Shaping a nanobody against a NifB/NifX family protein

A surface that mixes acidic, basic and nonpolar side chains poses a double problem: a binder must cover the greasy patches while meeting each nearby charge with a compatible partner. Such is the site on this target, a NifB/NifX family molybdenum-iron cluster-binding protein from Heimdallarchaeum, possibly a single domain of it. All structures and outcomes here are computed predictions, with no experiment behind them.

Target sequence: MKIGIPIDERSEDAPISSRFGRALYYLIYDLETKKYEYHENPSAMARGGAGVKASEFLASQGVKAVIAPRVGPNAEQVLRTSNITIYKGQIEPWKNLIEKLEKNKIKTV

Starting nanobody: EVQLVESGGGLVQAGESLRLSCAASGSISSALLVGWYRQPPGKQREGVAAILKDGVLLYAESVKGRFAISKANAKNTVYLQMNSLRPEDTAVYYCKVQLRGGEYWGQGTQVTVSS

The predicted pose of the binder on its target:
């Protein structure tokens, strides 16, 4: 199961970004293999629709859940239509949020 | 707190070039993003170009191949070279610096491109 997380720097202690659609990168973490990778967000500079484009990108990567502090209504609609679960994470290092998710300590939206 | 001051704006004719500068009051070497945004008359602010911390360059589709962003960390300065200017490039241009603790904006510099 792959988890998508918006971040603004490529590091293991990076806090999640306050912006879902305009985050500078997405971290994609595989819960089964414990492998992860960073993806630059080409839509960070988009004139409009950044959240929708980000949602479509994450779906195309096989993401099944996201952890974000907030998600706009248009992005939320795309994520739900793609059967992607939305977890509401506080702004803290993404590794901490992965640990909380594995312990069922993050509420869904 | 980082203060940003843009300069280099002005009135030019279509097809001409301008170079914008943004002087930062503090170090930009650790910035997550340094970039340029613009607000055309009667429209919302939109992204133009950015440099990410890892060196990745981002450009709006409408400026690719015409604009070039650069920075000089030693001078705490971000530049935007604008070539082949069009009337549609008319806007107030803002510098942005994003740090882990927040983002900062300049006051803007006007660029007007006449036909």
């Amino acid at each position: 199961m792959k988890i998508g997380i918006p971040i603004d720097e490529r590091s293991e202690d990076a806090p999640i970004s306050s912006r879902f659609g305009r985050a500078l990168y997405y971290l994609i973490y595989d819960l089964e293999t414990k492998k992860y990778e960073y993806h630059e967000n080409p839509s960070a500079m988009a004139r409009g629709g950044a959240g929708v484009k980000a949602s479509e990108f994450l779906a195309s990567q096989g993401v099944k859940a996201v952890i974000a502090p907030r998600v706009g209504p248009n992005a939320e609609q795309v994520l739900r239509t793609s059967n992607i679960t939305i977890y509401k994470g506080q702004i803290e290092p993404w590794k901490n949020l992965i640990e909380k998710l594995e312990k069922n300590k993050i509420k869904t939206v | 707190e980082v203060q940003l001051v843009e300069s280099g704006g002005g009135l030019v004719q279509a097809g001409e070039s301008l170079r914008l500068s943004c002087a930062a009051s503090g170090s930009i070497s650790s910035a997550l993003l340094v970039g340029w945004y613009r607000q055309p008359p009667g429209k919302q602010r939109e992204g133009v170009a950015a440099i990410l911390k890892d060196g990745v360059l981002l450009y709006a589709e409408s400026v690719k191949g015409r604009f070039a962003i650069s920075k000089a960390n030693a001078k705490n300065t971000v530049y935007l070279q604008m070539n082949s200017l069009r009337p549609e490039d008319t806007a107030v241009y803002y510098c942005k610096v994003q740090l882990r603790g927040g983002e900062y904006w300049g006051q803007g510099t006007q660029v007007t491109v006449s036909s």

Numbering runs sequentially along each chain, without an antibody scheme. In the nanobody's first binding loop, CDR1, L32 and L33 rest on the target. CDR2 contributes A50, L52, D54, V56 and L58, while R100 and E103 of CDR3 form salt bridges. Each mutant is built from, and compared with, the best sequence so far, called the working design.

The first mutant, L32R in CDR1, underperforms heavily in silico. Leucine lies against the target's D8 and E9, so arginine might seem a natural partner for these acids, yet the mutant cannot be placed reliably on the target. Opposite charges help only if the geometry lets them meet.

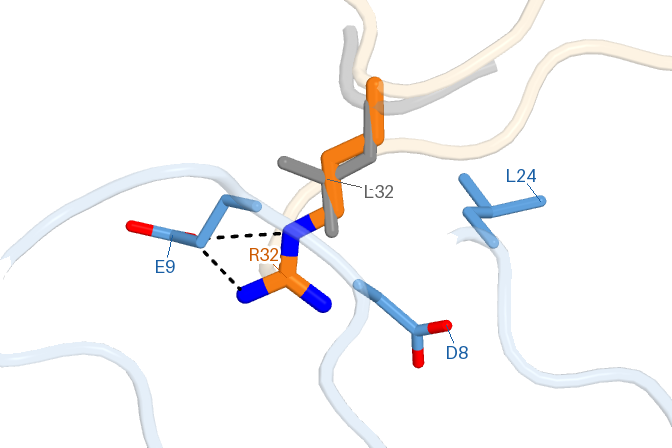
L32R, with the old side chain in gray, the new one in orange and target residues D8, E9 and L24 in blue. Here and below, any dashes link polar atoms that lie close in one sampled model; only those that persist from model to model count as bonds in the text.

Q98D, in CDR3, comes out far behind in the prediction. Glutamine only grazes the target's D8, R19 and L24, and with aspartate no convincing complex forms. Repulsion from D8 may outweigh any attraction to R19.

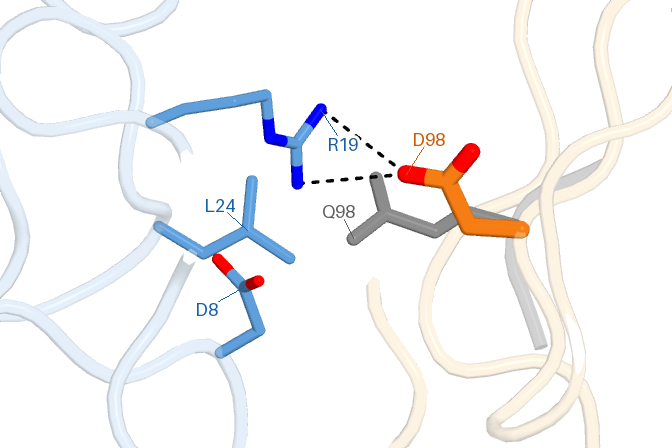
Q98D beside target residues D8, R19 and L24.

With L32D and R100I together, the modelled interaction gets much weaker. One mutation sets an acid beside the target's D8 and E9, and the other removes the arginine that bridges to its E9 and D13. Either could explain why the binding mode becomes uncertain.

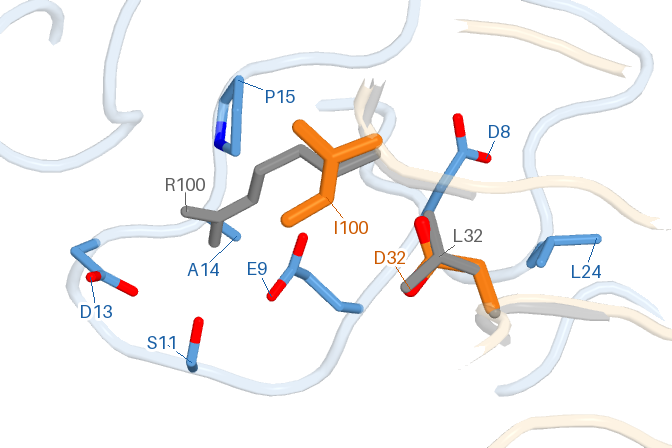
L32D and R100I laid onto the earlier pose, near target residues D8, E9 and D13.

The pair L52R and K96W is far inferior by the score. L52 covers the target's L24 and Y25, while K96 in CDR3 sits near the like charge of target R19. The mutant has no dependable placement, perhaps because charging a nonpolar contact costs more than relieving that repulsion gains, though the bulky tryptophan could also interfere.

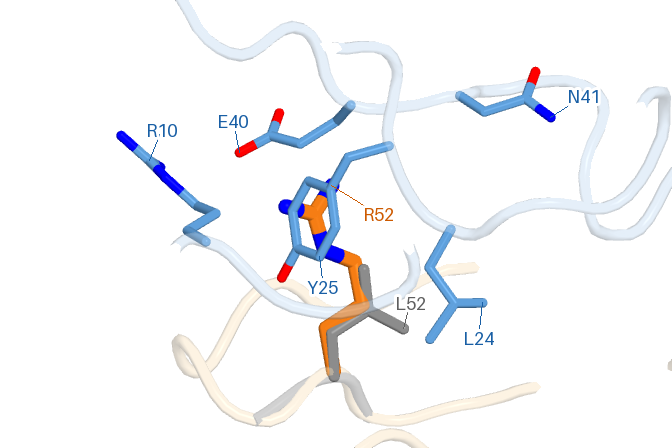
L52R laid onto the earlier pose, among target residues R10, L24, Y25 and E40.

V56Y, in CDR2, outperforms the working design in silico. Tyrosine leans on the target's E40 as valine does, and the nanobody's L58 gains a contact with target P42. The larger ring may fill this part of the interface better and settle the neighbouring residues. V56Y is carried forward.

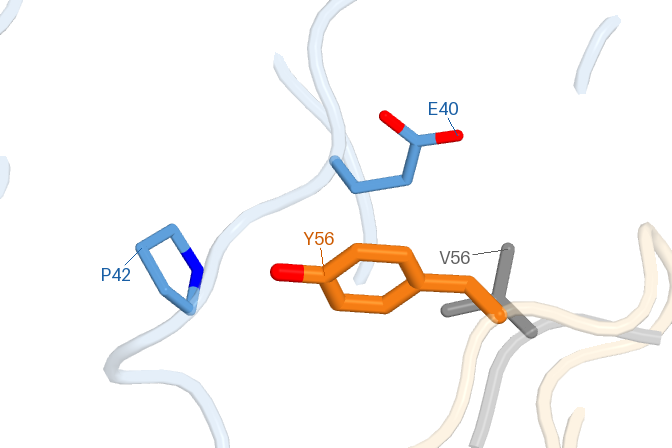
V56Y with target residues E40 and P42.

On this new background, L52V makes the modelled interaction much weaker. The contact with the target's L24 and Y25 gives way to an ill-defined complex. Valine is still nonpolar, so its shorter reach or different branching is the likely problem.

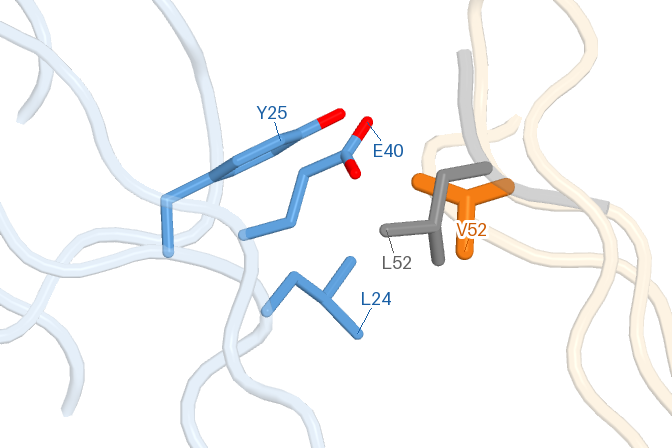
L52V facing target residues L24, Y25 and E40.

Combining L58V with R100N leaves the mutant far behind in the prediction. It shortens the side chain spanning the target's P42 and M45 and removes the charge paired with its E9 and D13. No clear binding mode remains, and the two effects cannot be separated.

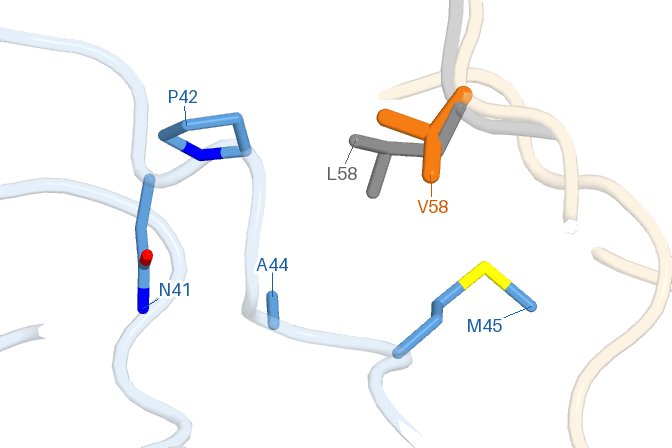
L58V laid onto the earlier pose, beside target residues P42, A44 and M45.

L52H underperforms by a wide margin in silico. A polar ring replaces the leucine on the target's L24 and Y25, and the nanobody's position becomes doubtful. Taken with valine, this suggests that the patch needs both the shape and the greasiness of leucine.

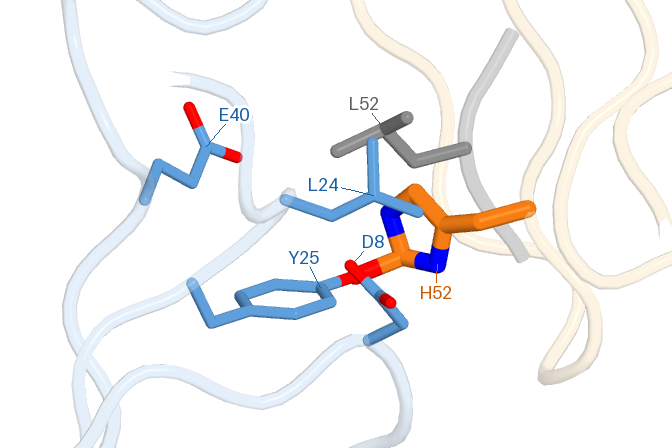
L52H with target residues D8, L24, Y25 and E40.

L33W together with L52H is also far inferior by the score. Both leucines touch the target's L24, and with two rings in their place the complex is unresolved. Tryptophan fails to rescue the histidine, but its own effect is unknown.

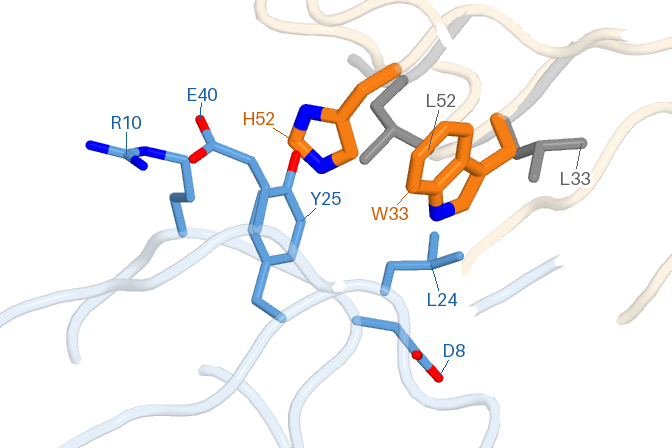
L33W and L52H laid onto the earlier pose, around target residues L24 and Y25.

After L32V, the modelled interaction is much weaker. In the working design L32 presses against the target's E9, whereas the valine mutant finds no reliable fit. Since no charge changes, side-chain shape appears to matter here too.

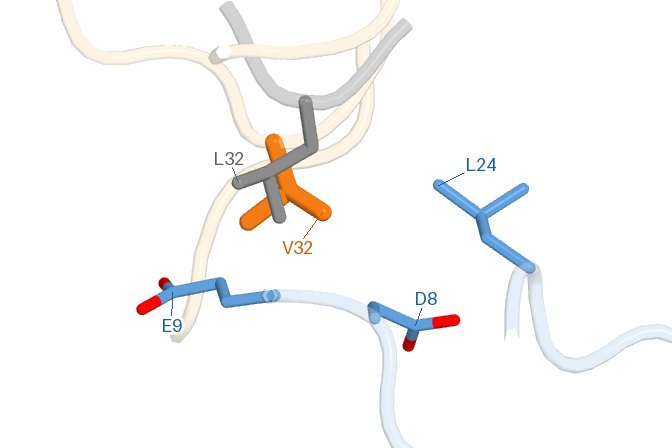
L32V next to target residues D8, E9 and L24.

The mutant carrying D54N and L58M comes out far behind in the prediction. D54 lies against the target's R10 and Y25, forming a salt bridge with the first and a hydrogen bond with the second, while L58 covers target P42 and M45. The mutant's placement is uncertain. Losing the salt bridge is a plausible cause, although this pair cannot establish it.

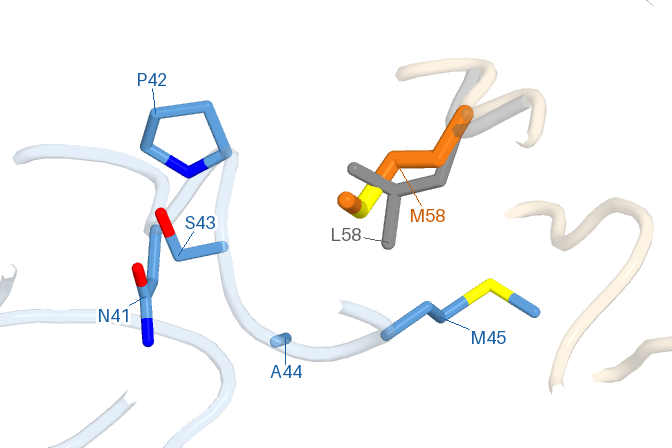
L58M laid onto the earlier pose, along target residues N41 to M45.

D54F with Y56K greatly underperforms in silico. Lysine keeps the contact with the target's E40 and adds a salt bridge to it, and the nanobody's L32 and Q98 gain contacts with target D8. However, phenylalanine merely brushes target R10, the bonds made by D54 vanish, and L58 leaves target P42. The new interactions apparently cannot repay those losses.

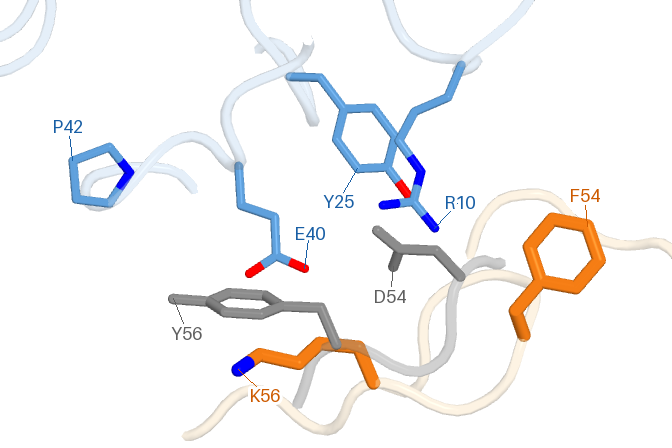
D54F and Y56K with target residues R10, Y25, E40 and P42.

By the score, D54L plus R100L is far inferior. Leucines cannot reproduce the salt bridges from D54 to the target's R10 or from R100 to its E9 and D13, and no trustworthy complex emerges. Nonpolar surface seems a poor substitute for matched charges.

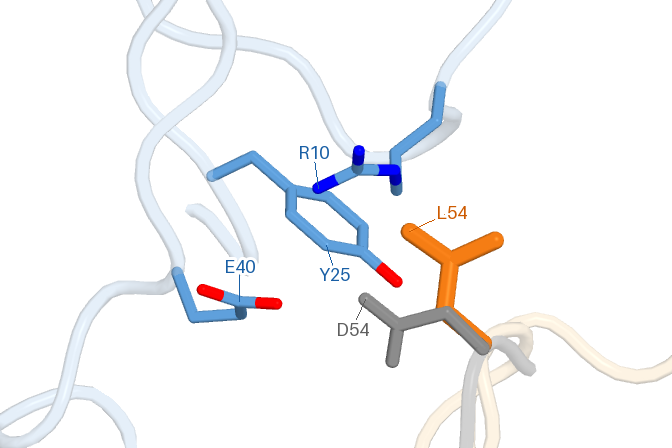
D54L laid onto the earlier pose, near target residues R10, Y25 and E40.

When Y56S accompanies L58V, the modelled interaction gets far weaker. Both side chains shrink, one over the target's E40 and the other over its P42 and M45. The nanobody no longer settles in a definite position, possibly because CDR2 covers too little surface.

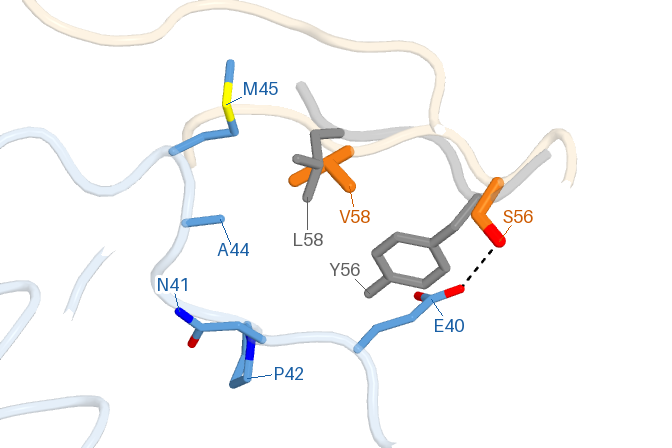
Y56S and L58V with target residues E40, P42 and M45.

L32E and D54L together fall far behind in the prediction. Glutamate brings a like charge toward the target's E9, and leucine gives up the polar bonds to its R10 and Y25. Either may account for the poorly defined complex.

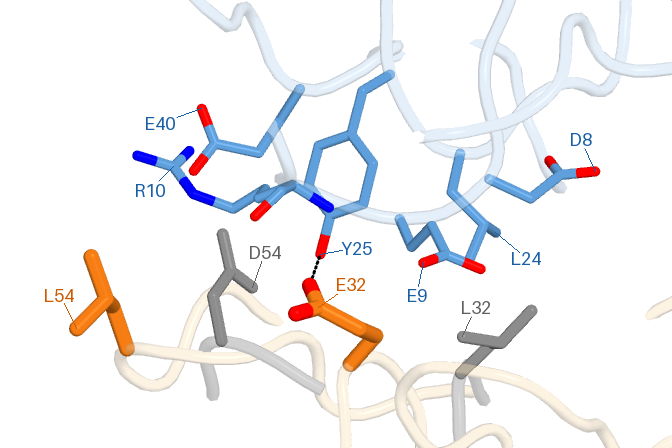
L32E and D54L among target residues D8, E9, R10 and Y25.

L58N alone underperforms severely in silico. Asparagine is close to leucine in size, but it offers an amide to the target's nonpolar P42 and M45, and the fit becomes unreliable. This position probably needs a hydrophobic side chain.

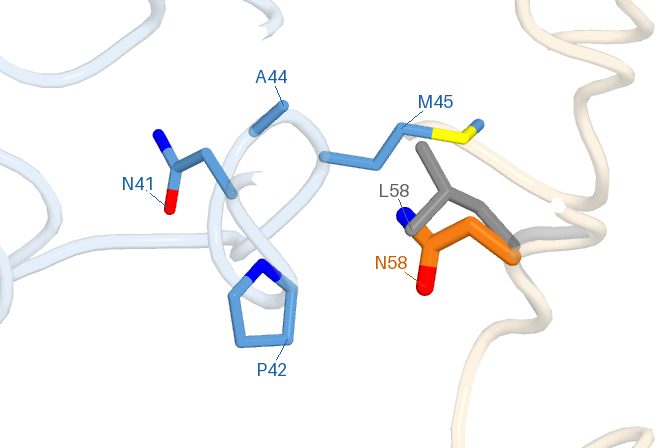
L58N laid onto the earlier pose, by target residues P42, A44 and M45.

L33R paired with L52Y proves far inferior by the score. A charge and a large polar ring replace the leucines over the target's L24 and Y25, leaving no credible arrangement. This fits a preference for leucine on that patch, without showing which mutation costs more.

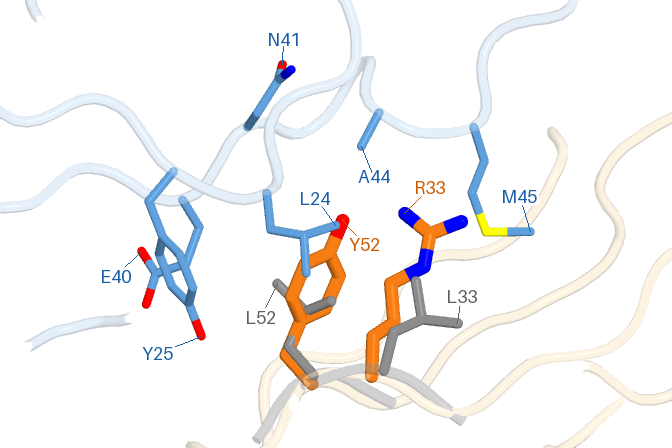
L33R and L52Y laid onto the earlier pose, with target residues L24, Y25, E40 and M45.

With L58M and L99Y, the modelled interaction gets stronger, and both mutations are kept. Methionine retains the contact with the target's M45 and trades its P42 for A44, while the nanobody's L32 again meets target D8. Position 99, in CDR3, makes no consistent target contact as leucine or tyrosine, so contacts do not explain any part it plays. Flexible methionine may suit this target loop, but neither mutation is tested alone, and L58M also appears in the unsuccessful pairing with D54N.

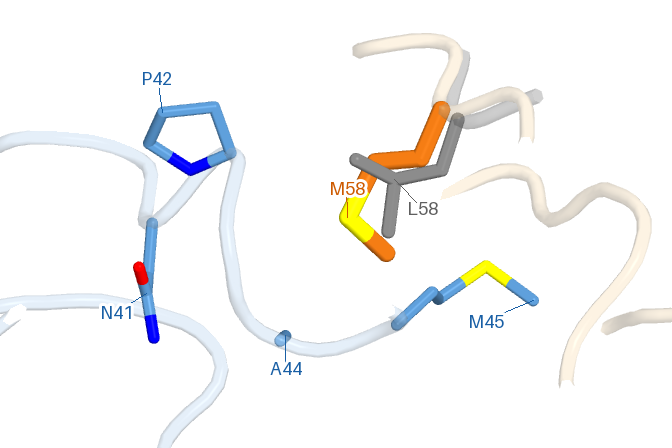
L58M with target residues N41, P42, A44 and M45.

The best design overall carries V56Y, L58M and L99Y. It comes out far ahead of the starting nanobody in the prediction, though its interface is modelled with only moderate confidence.

Final nanobody: EVQLVESGGGLVQAGESLRLSCAASGSISSALLVGWYRQPPGKQREGVAAILKDGYLMYAESVKGRFAISKANAKNTVYLQMNSLRPEDTAVYYCKVQYRGGEYWGQGTQVTVSS

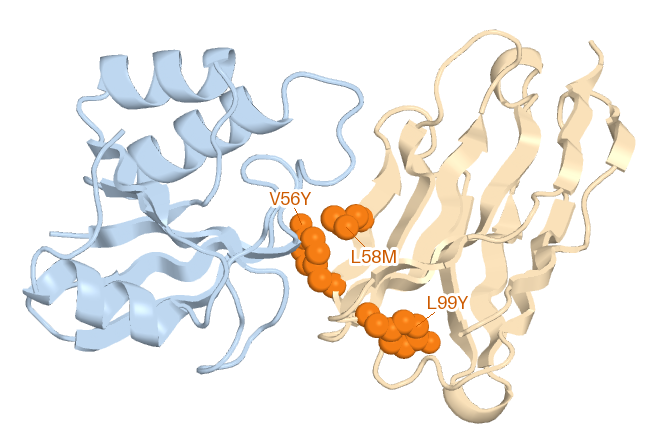
The final complex, with the target in pale blue, the nanobody in pale orange and the side chains from V56Y, L58M and L99Y as orange spheres.

Against this target, the predictions favor closely fitted nonpolar contacts flanked by matched charges. They prefer leucine at binder position 32, against target D8 and E9, and at 52, which joins L33 on the patch formed by target L24 and Y25. Position 56 does best with tyrosine against target E40. Position 58 suits a long hydrophobic side chain, methionine or leucine, which surrounds target M45 together with the binder's Y37 and A50.

The favored design also keeps the binder's D54 paired with target R10, its R100 with target E9 and D13, and its framework E46 with target R47. The evidence here is less direct, since D54 and R100 change only in double mutants and E46 is never varied. The predictions argue against shortening the leucines at 32 and 52, putting polar or charged groups at 32, 52 or 58, placing an acid at 98, and giving up an existing salt bridge for a new one nearby.